Recognition of a DUF6504 domain-containing protein by a nanobody

A histidine, set in a loop between an aspartate and a glutamate, marked this site on a DUF6504 domain-containing protein from a Microbacteriaceae bacterium. Nearby strands carried a mixture of hydrophobic and polar residues. All structures and binding outcomes described here are computational predictions, and none was measured.

Target sequence: MGRIDEAVAVLVDHEGAPTLFRWREKDYQVSSRPVRWFARAEWWAGERAHRGIGSGVLEVEMWRFLATADGSKTSFELLHNSAANSWKLLRRFE

Starting nanobody: QVQLQESGGGLVQSGGSLRLSCAASRNIGSFGRLGWYRQAPGNQRELVASITFFGRIDYVDSVKGRFTISRDIAENTVYLQMNSLNPEDTAVYYCKGDNLAGTTVLEYWGKGTQVTVSS

Structure prediction before any mutation:
Amino acid sequence: MGRIDEAVAVLVDHEGAPTLFRWREKDYQVSSRPVRWFARAEWWAGERAHRGIGSGVLEVEMWRFLATADGSKTSFELLHNSAANSWKLLRRFE
Amino acid sequence: QVQLQESGGGLVQSGGSLRLSCAASRNIGSFGRLGWYRQAPGNQRELVASITFFGRIDYVDSVKGRFTISRDIAENTVYLQMNSLNPEDTAVYYCKGDNLAGTTVLEYWGKGTQVTVSS
Repeated sequence: MGRIDEAVAVLVDHEGAPTLFRWREKDYQVSSRPVRWFARAEWWAGERAHRGIGSGVLEVEMWRFLATADGSKTSFELLHNSAANSWKLLRRFE
Repeated sequence: QVQLQESGGGLVQSGGSLRLSCAASRNIGSFGRLGWYRQAPGNQRELVASITFFGRIDYVDSVKGRFTISRDIAENTVYLQMNSLNPEDTAVYYCKGDNLAGTTVLEYWGKGTQVTVSS
């Protein structure tokens, strides 16, 4: 429901899809087939979007999946910055 | 610091089997993922098989049905059972551990063990 926007560590399979991530000292096992899409990064890419003058808007890789910790399944939305090889947890759903 | 040591490589005839072992210096239950990679001359190192903390297993297509990854947490050891070997499986095999640390992943590699499959 609410926005989180926290950096997380993510392990991916050989196709780049999340399999496990760590958030607030808990490990979450991905338990559904992750859905991937690309979104525009304008609203959080400030200086990076400016550096892309003439090339257009930077796209970010978005992921949504069910994951479990302690037996409860929850939907999560992650952002992957491929250039920095970094991940953020953006949203948690019931 | 974590050390990984592979063993069980060697020369085997086509159609044969080998079992690789990877002994860890620390509790392997703390790794988010453990796996086997291989590198043949002139090629990039490639995933063979991996197993996550929760037991999710991933294989590349070329080894499915022939190779089996397993682990023994009590012995701090990860295994790769390789059956129906063919010359294309010839490579140096590496053990890898991935530890989730804060907001990043720490990677630990073994030294590798040679597997040679003769025709």

Numbering runs sequentially along each chain, without an antibody numbering scheme. Every mutation was in the nanobody, and each design was made from and compared with the best so far, called the working design.

Design 1. R56T in CDR2 was combined with L100F in CDR3. The starting nanobody could not be placed reliably on the target, so the contacts of the old residues were unknown. The pair was favored by the calculation and became the working design. T56 hydrogen-bonded to target Q29, while F100 rested against target A9, L11, L20, F21 and R22. An aromatic ring plausibly suited this largely nonpolar patch, although either mutation could have supplied the gain.

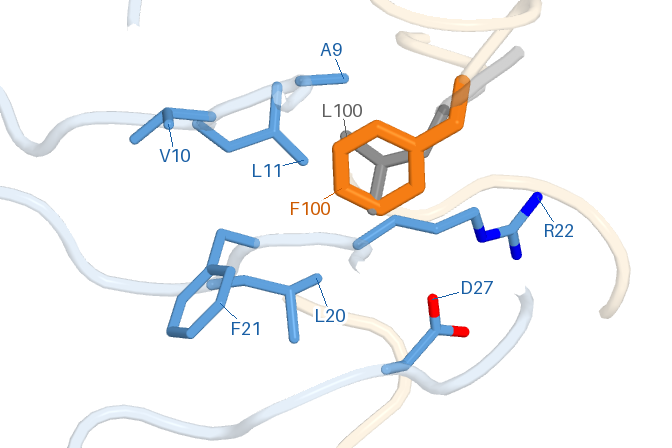
L100F is shown with target A9, V10, L11, L20, F21, R22 and D27, with the old side chain gray, the new one orange and target residues blue. Here and below, any dashes link polar atoms that lie close in one sampled model; a bond that most other predictions lack is treated as absent in the text.

Design 2. T103A trimmed a CDR3 threonine that lay against target A7. The calculation was essentially indifferent, and the mutation was set aside. Alanine touched both A7 and V8 of the target, suggesting that the threonine hydroxyl was dispensable.

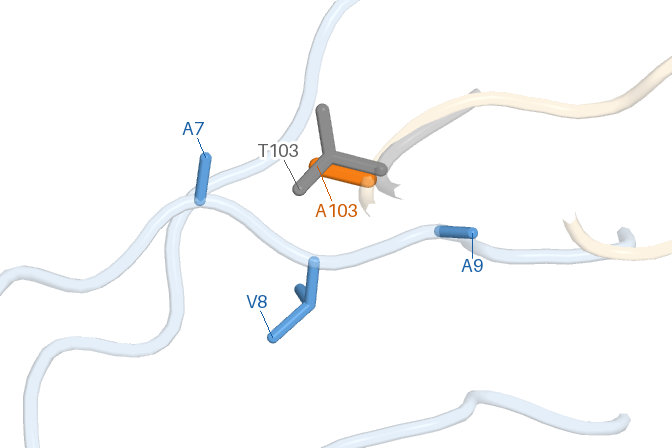
T103A is shown beside target A7, V8 and A9.

Design 3. T56N replaced the hydrogen-bond partner of target Q29, and F100I replaced the ring on the patch around target L11 and L20. This design was predicted to bind far worse and had no dependable pose. Isoleucine may have covered the patch poorly, or asparagine may have missed Q29.

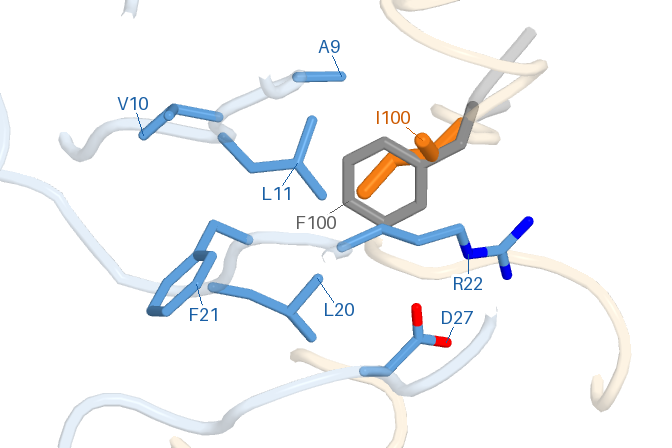
F100I is shown with target A9, V10, L11, L20, F21, R22 and D27.

Design 4. Two CDR3 mutations came together: A101S, at a residue without lasting target contact, and T103P, at the residue touching target A7. Predicted binding stayed about level, and neither was kept. S101 found no steady partner, while proline, like alanine, met target A7 and V8.

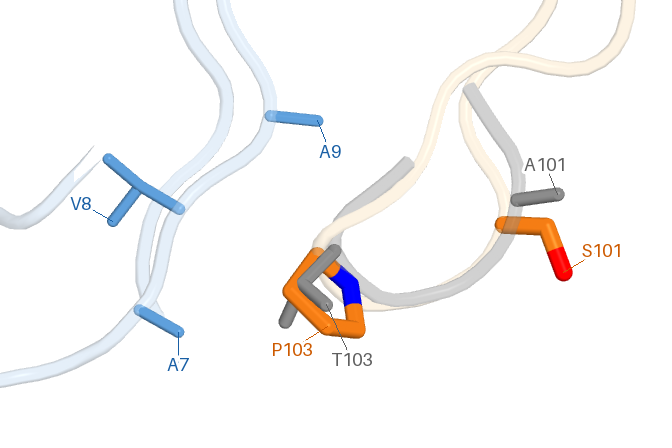
T103P and A101S are shown near target A7, V8 and A9.

Design 5. F100I again exchanged the ring on the nonpolar patch, now alongside T103F at the contact with target A7. The calculation disfavored the combination and left its placement uncertain. F100I was common to this loss and that of design 3, which cast suspicion on it, though a bulky F103 may also have fitted badly.

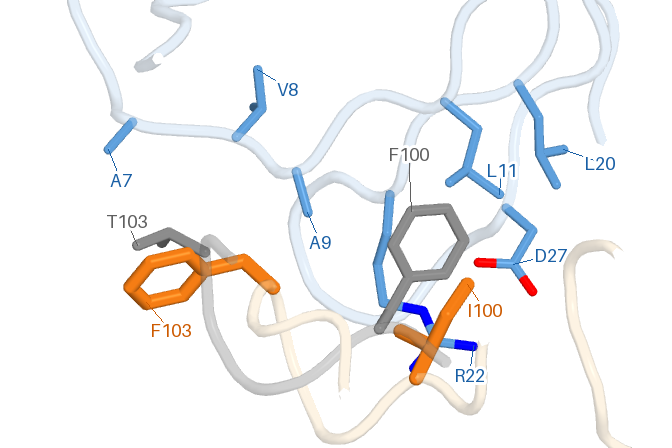
F100I and T103F, laid onto the earlier pose, are shown with target A7, V8, A9, L11, L20, R22 and D27.

Design 6. V105F enlarged a CDR3 valine that leaned on target L11. This single mutation was strongly disfavored by the calculation, and no reliable complex emerged. The space beside L11 was probably too tight for a phenyl ring.

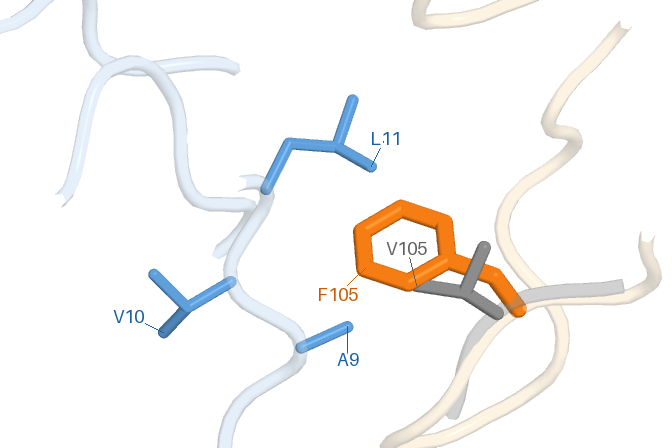
V105F is shown beside target A9, V10 and L11.

Design 7. F53Y added a hydroxyl to a CDR2 residue with no persistent target contact, and F100K put lysine in place of the ring near target L11 and L20. The design was predicted to bind worse, with its pose unresolved. Burying a charge on that patch would be costly, but the tyrosine's share was unknown.

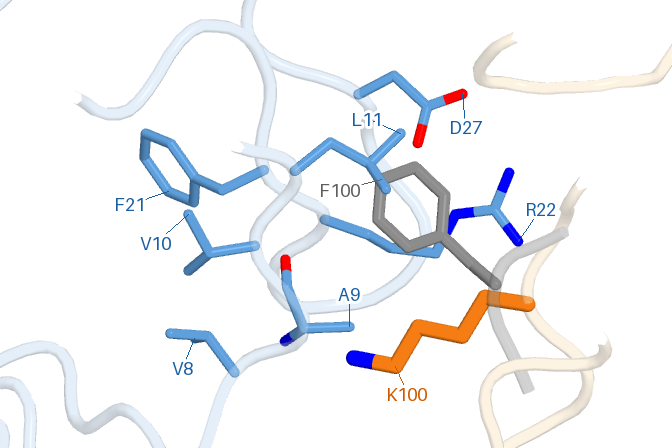
F100K, laid onto the earlier pose, is shown with target V8, A9, V10, L11, F21, R22 and D27.

Design 8. F53S and A101S altered residues that lacked steady target contacts, and T103A shortened the one touching target A7. The calculation favored the trio, which became the working design. S53 grazed target L20 and D27, S101 still had no regular partner, and A103 met target A7 and V8. Designs 2 and 4 had included the CDR3 mutations without benefit, so F53S was the likeliest contributor, but it was never tested alone.

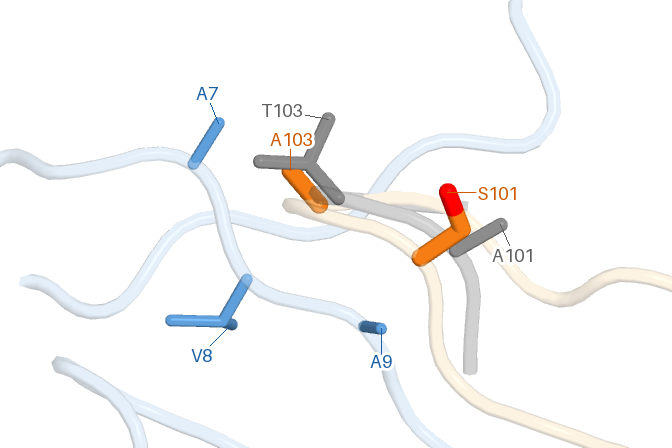
T103A and A101S are shown near target A7, V8 and A9.

Design 9. A103N introduced an amide where alanine lay against target A7 and V8. The result was predicted to bind worse. Asparagine touched the same residues, so the contacts alone did not explain the loss. Its amide, more polar than the side chains tolerated here, may have shed water without gaining a hydrogen bond.

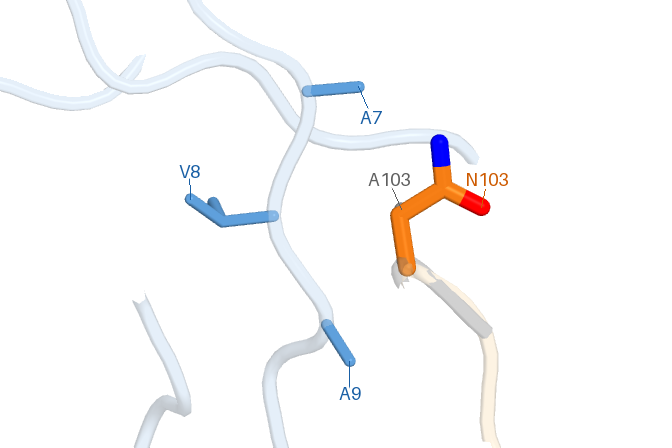
A103N is shown beside target A7, V8 and A9.

Design 10. Y59D changed a CDR2 tyrosine that brushed target H14, and F100R changed the ring on the nonpolar patch, which by now also reached target D27. Much worse binding was predicted, without a trustworthy pose. Arginine may have been repelled by target R22, and aspartate by target D13 and E15.

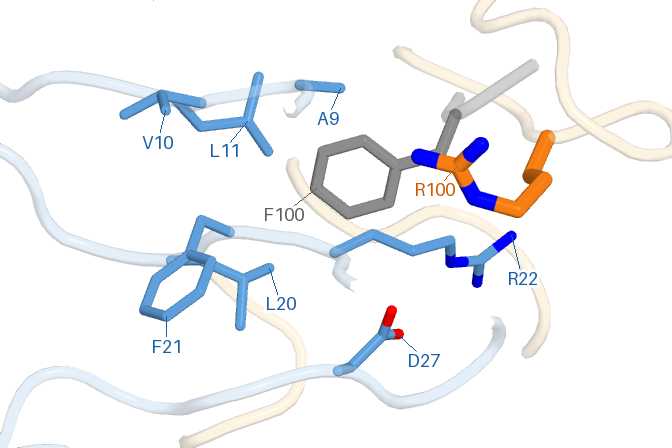
F100R, laid onto the earlier pose, is shown with target A9, V10, L11, L20, F21, R22 and D27.

Design 11. G32N gave a side chain to a CDR1 glycine that made only glancing contact with target L11 and L20. The design was predicted to bind far better and became the working design. N32 hydrogen-bonded to target D27, and elsewhere the backbone of nanobody Y59 gained a hydrogen bond to target H14. The amide apparently provided a well-placed donor for the carboxylate and may have settled the wider interface.

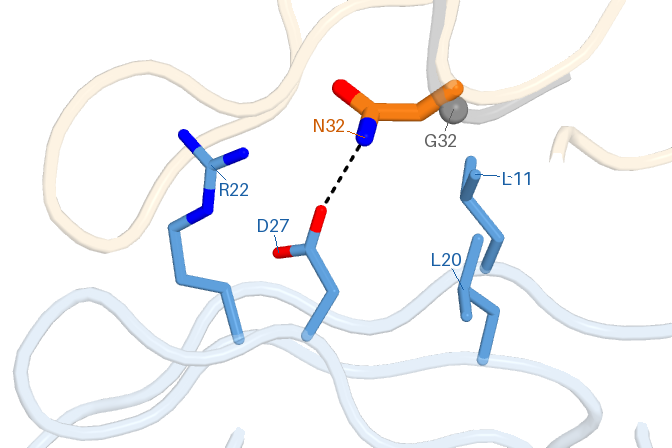
G32N is shown with target L11, L20, R22 and D27.

Design 12. T104I replaced a CDR3 threonine that skimmed target A9. The calculation registered little difference, and threonine stayed. Isoleucine made equally faint contact, probably leaving its extra hydrocarbon with little to cover.

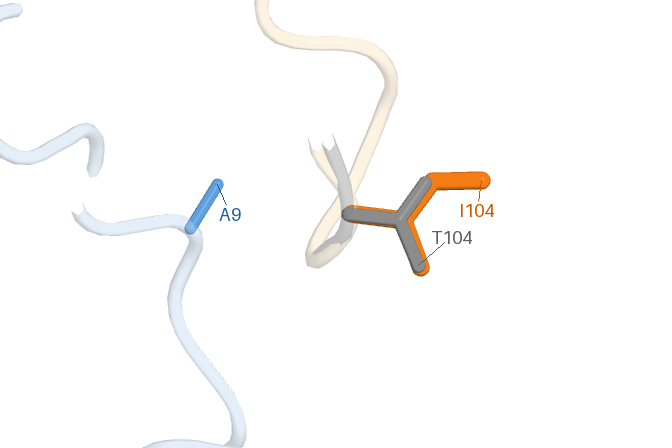
T104I is shown beside target A9.

Design 13. N32K altered the hydrogen-bond partner of target D27, F54I the CDR2 ring lying on target L20, D27 and Q29, and V105P the valine against target L11. Together they were heavily disfavored by the calculation, which could not settle on a pose. Lysine may have been too long, isoleucine too small, or proline too restrictive for the backbone; their effects could not be separated.

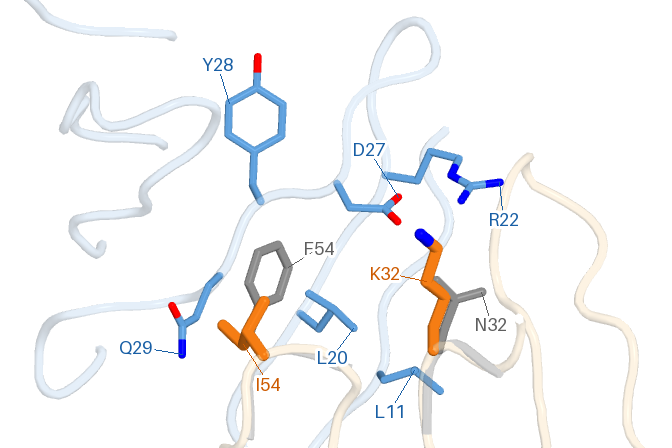
N32K and F54I, laid onto the earlier pose, are shown with target L11, L20, R22, D27, Y28 and Q29.

Design 14. V105I added one carbon to the valine against target L11. Predicted binding hardly moved, so valine was retained. Isoleucine preserved the contact, suggesting room for a slightly larger branched side chain, though not for the ring of design 6.

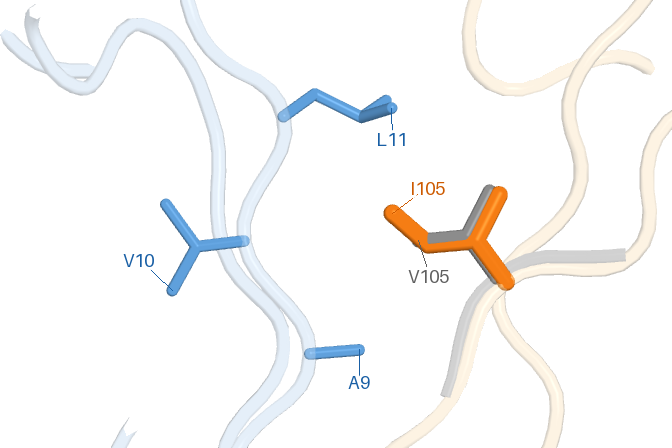
V105I is shown beside target A9, V10 and L11.

Design 15. I57L rearranged a CDR2 side chain that had no sustained target contact. The calculation rated the two designs about equal, and the working design stood. Leucine likewise made no lasting contact, consistent with a position outside the interface.

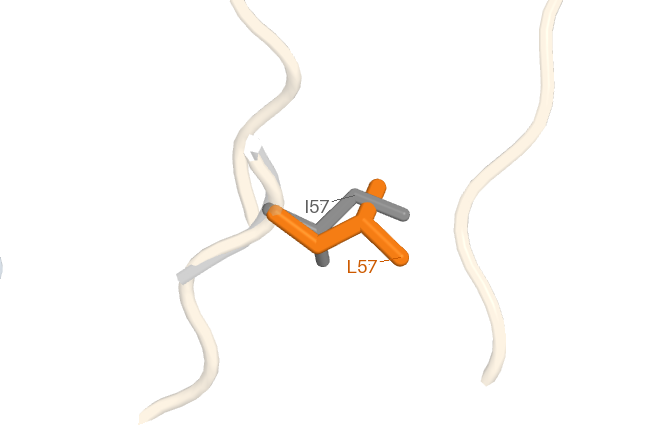
I57L is shown with no target residue close enough to be drawn.

Design 16. S30I and R33M in CDR1 were joined by T104I. S30 had no steady partner, R33 lay on target L11 and hydrogen-bonded to the backbone of target V12, and T104 skimmed target A9. Predicted binding was about unchanged, and none was adopted. M33 kept the L11 contact but lost the hydrogen bond, while the isoleucines added no contacts. That bond therefore seemed dispensable, unless its loss was offset.

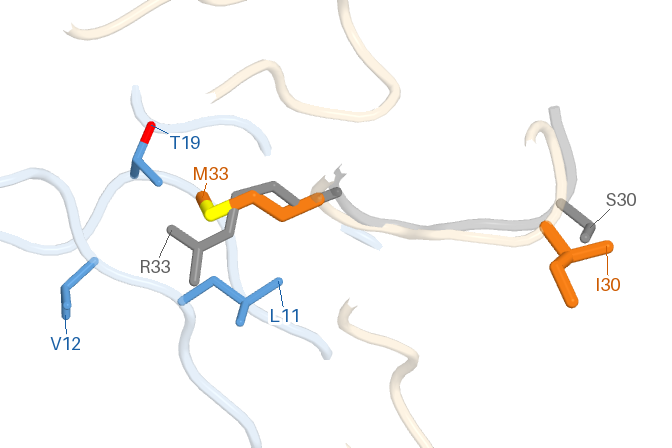
R33M and S30I are shown with target L11, V12 and T19.

Design 17. R33K changed the arginine contacting target L11 and V12, Y59R the residue whose backbone bonded to target H14, and F100E the ring on the nonpolar patch, now including target V10. The design was predicted to bind far worse and could not be positioned reliably. A buried carboxylate near target D27 was a plausible cause, although the other mutations may have contributed.

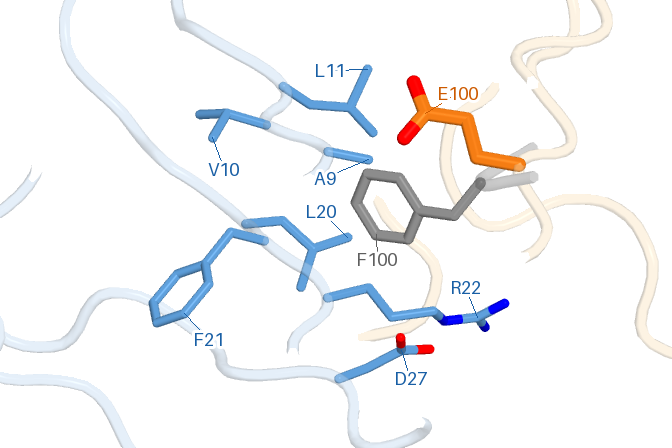
F100E, laid onto the earlier pose, is shown with target A9, V10, L11, L20, F21, R22 and D27.

Design 11 was the best overall, carrying G32N, F53S, R56T, L100F, A101S and T103A. It had a confidently modelled interface and was predicted to bind far better than the starting nanobody.

Final nanobody: QVQLQESGGGLVQSGGSLRLSCAASRNIGSFNRLGWYRQAPGNQRELVASITSFGTIDYVDSVKGRFTISRDIAENTVYLQMNSLNPEDTAVYYCKGDNFSGATVLEYWGKGTQVTVSS

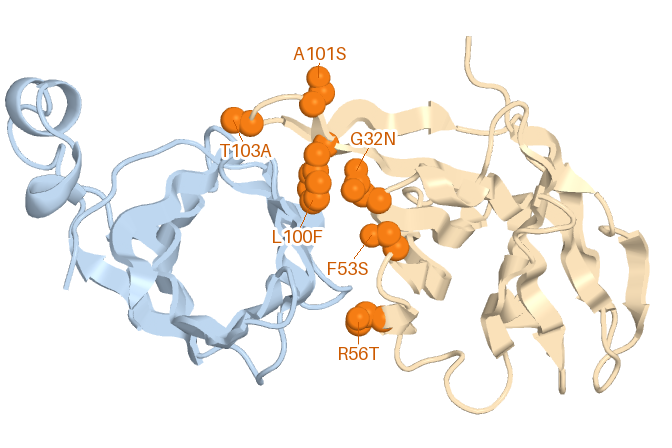
The final complex is shown with the target pale blue, the nanobody pale orange and side chains that differ from the start as orange spheres.

For this target, the predictions favored a hydrophobic center bordered by hydrogen bonds. Nanobody F100 covered the patch around target L11 and L20, supported by R33, D98 and V105 on L11 and by F54 on L20, D27 and Q29. Asparagine at nanobody position 32, facing target D27, gave the clearest single gain, and threonine at 56 paired with target Q29. Target H14 was held by nanobody L47, D58 and the Y59 backbone. Nanobody D58 and D61 lay near the like charges of target D13 and E15, respectively, but neither was varied.

The predictions also favored valine or isoleucine at nanobody position 105, a compact residue at 103 and, less certainly, serine at 53, while the mutations at 30, 57, 101 and 104 appeared to matter little. They argued against phenylalanine at 105, asparagine at 103 and giving up the ring at 100. Every design with isoleucine or a charged residue at 100 was disfavored, although each carried other mutations too.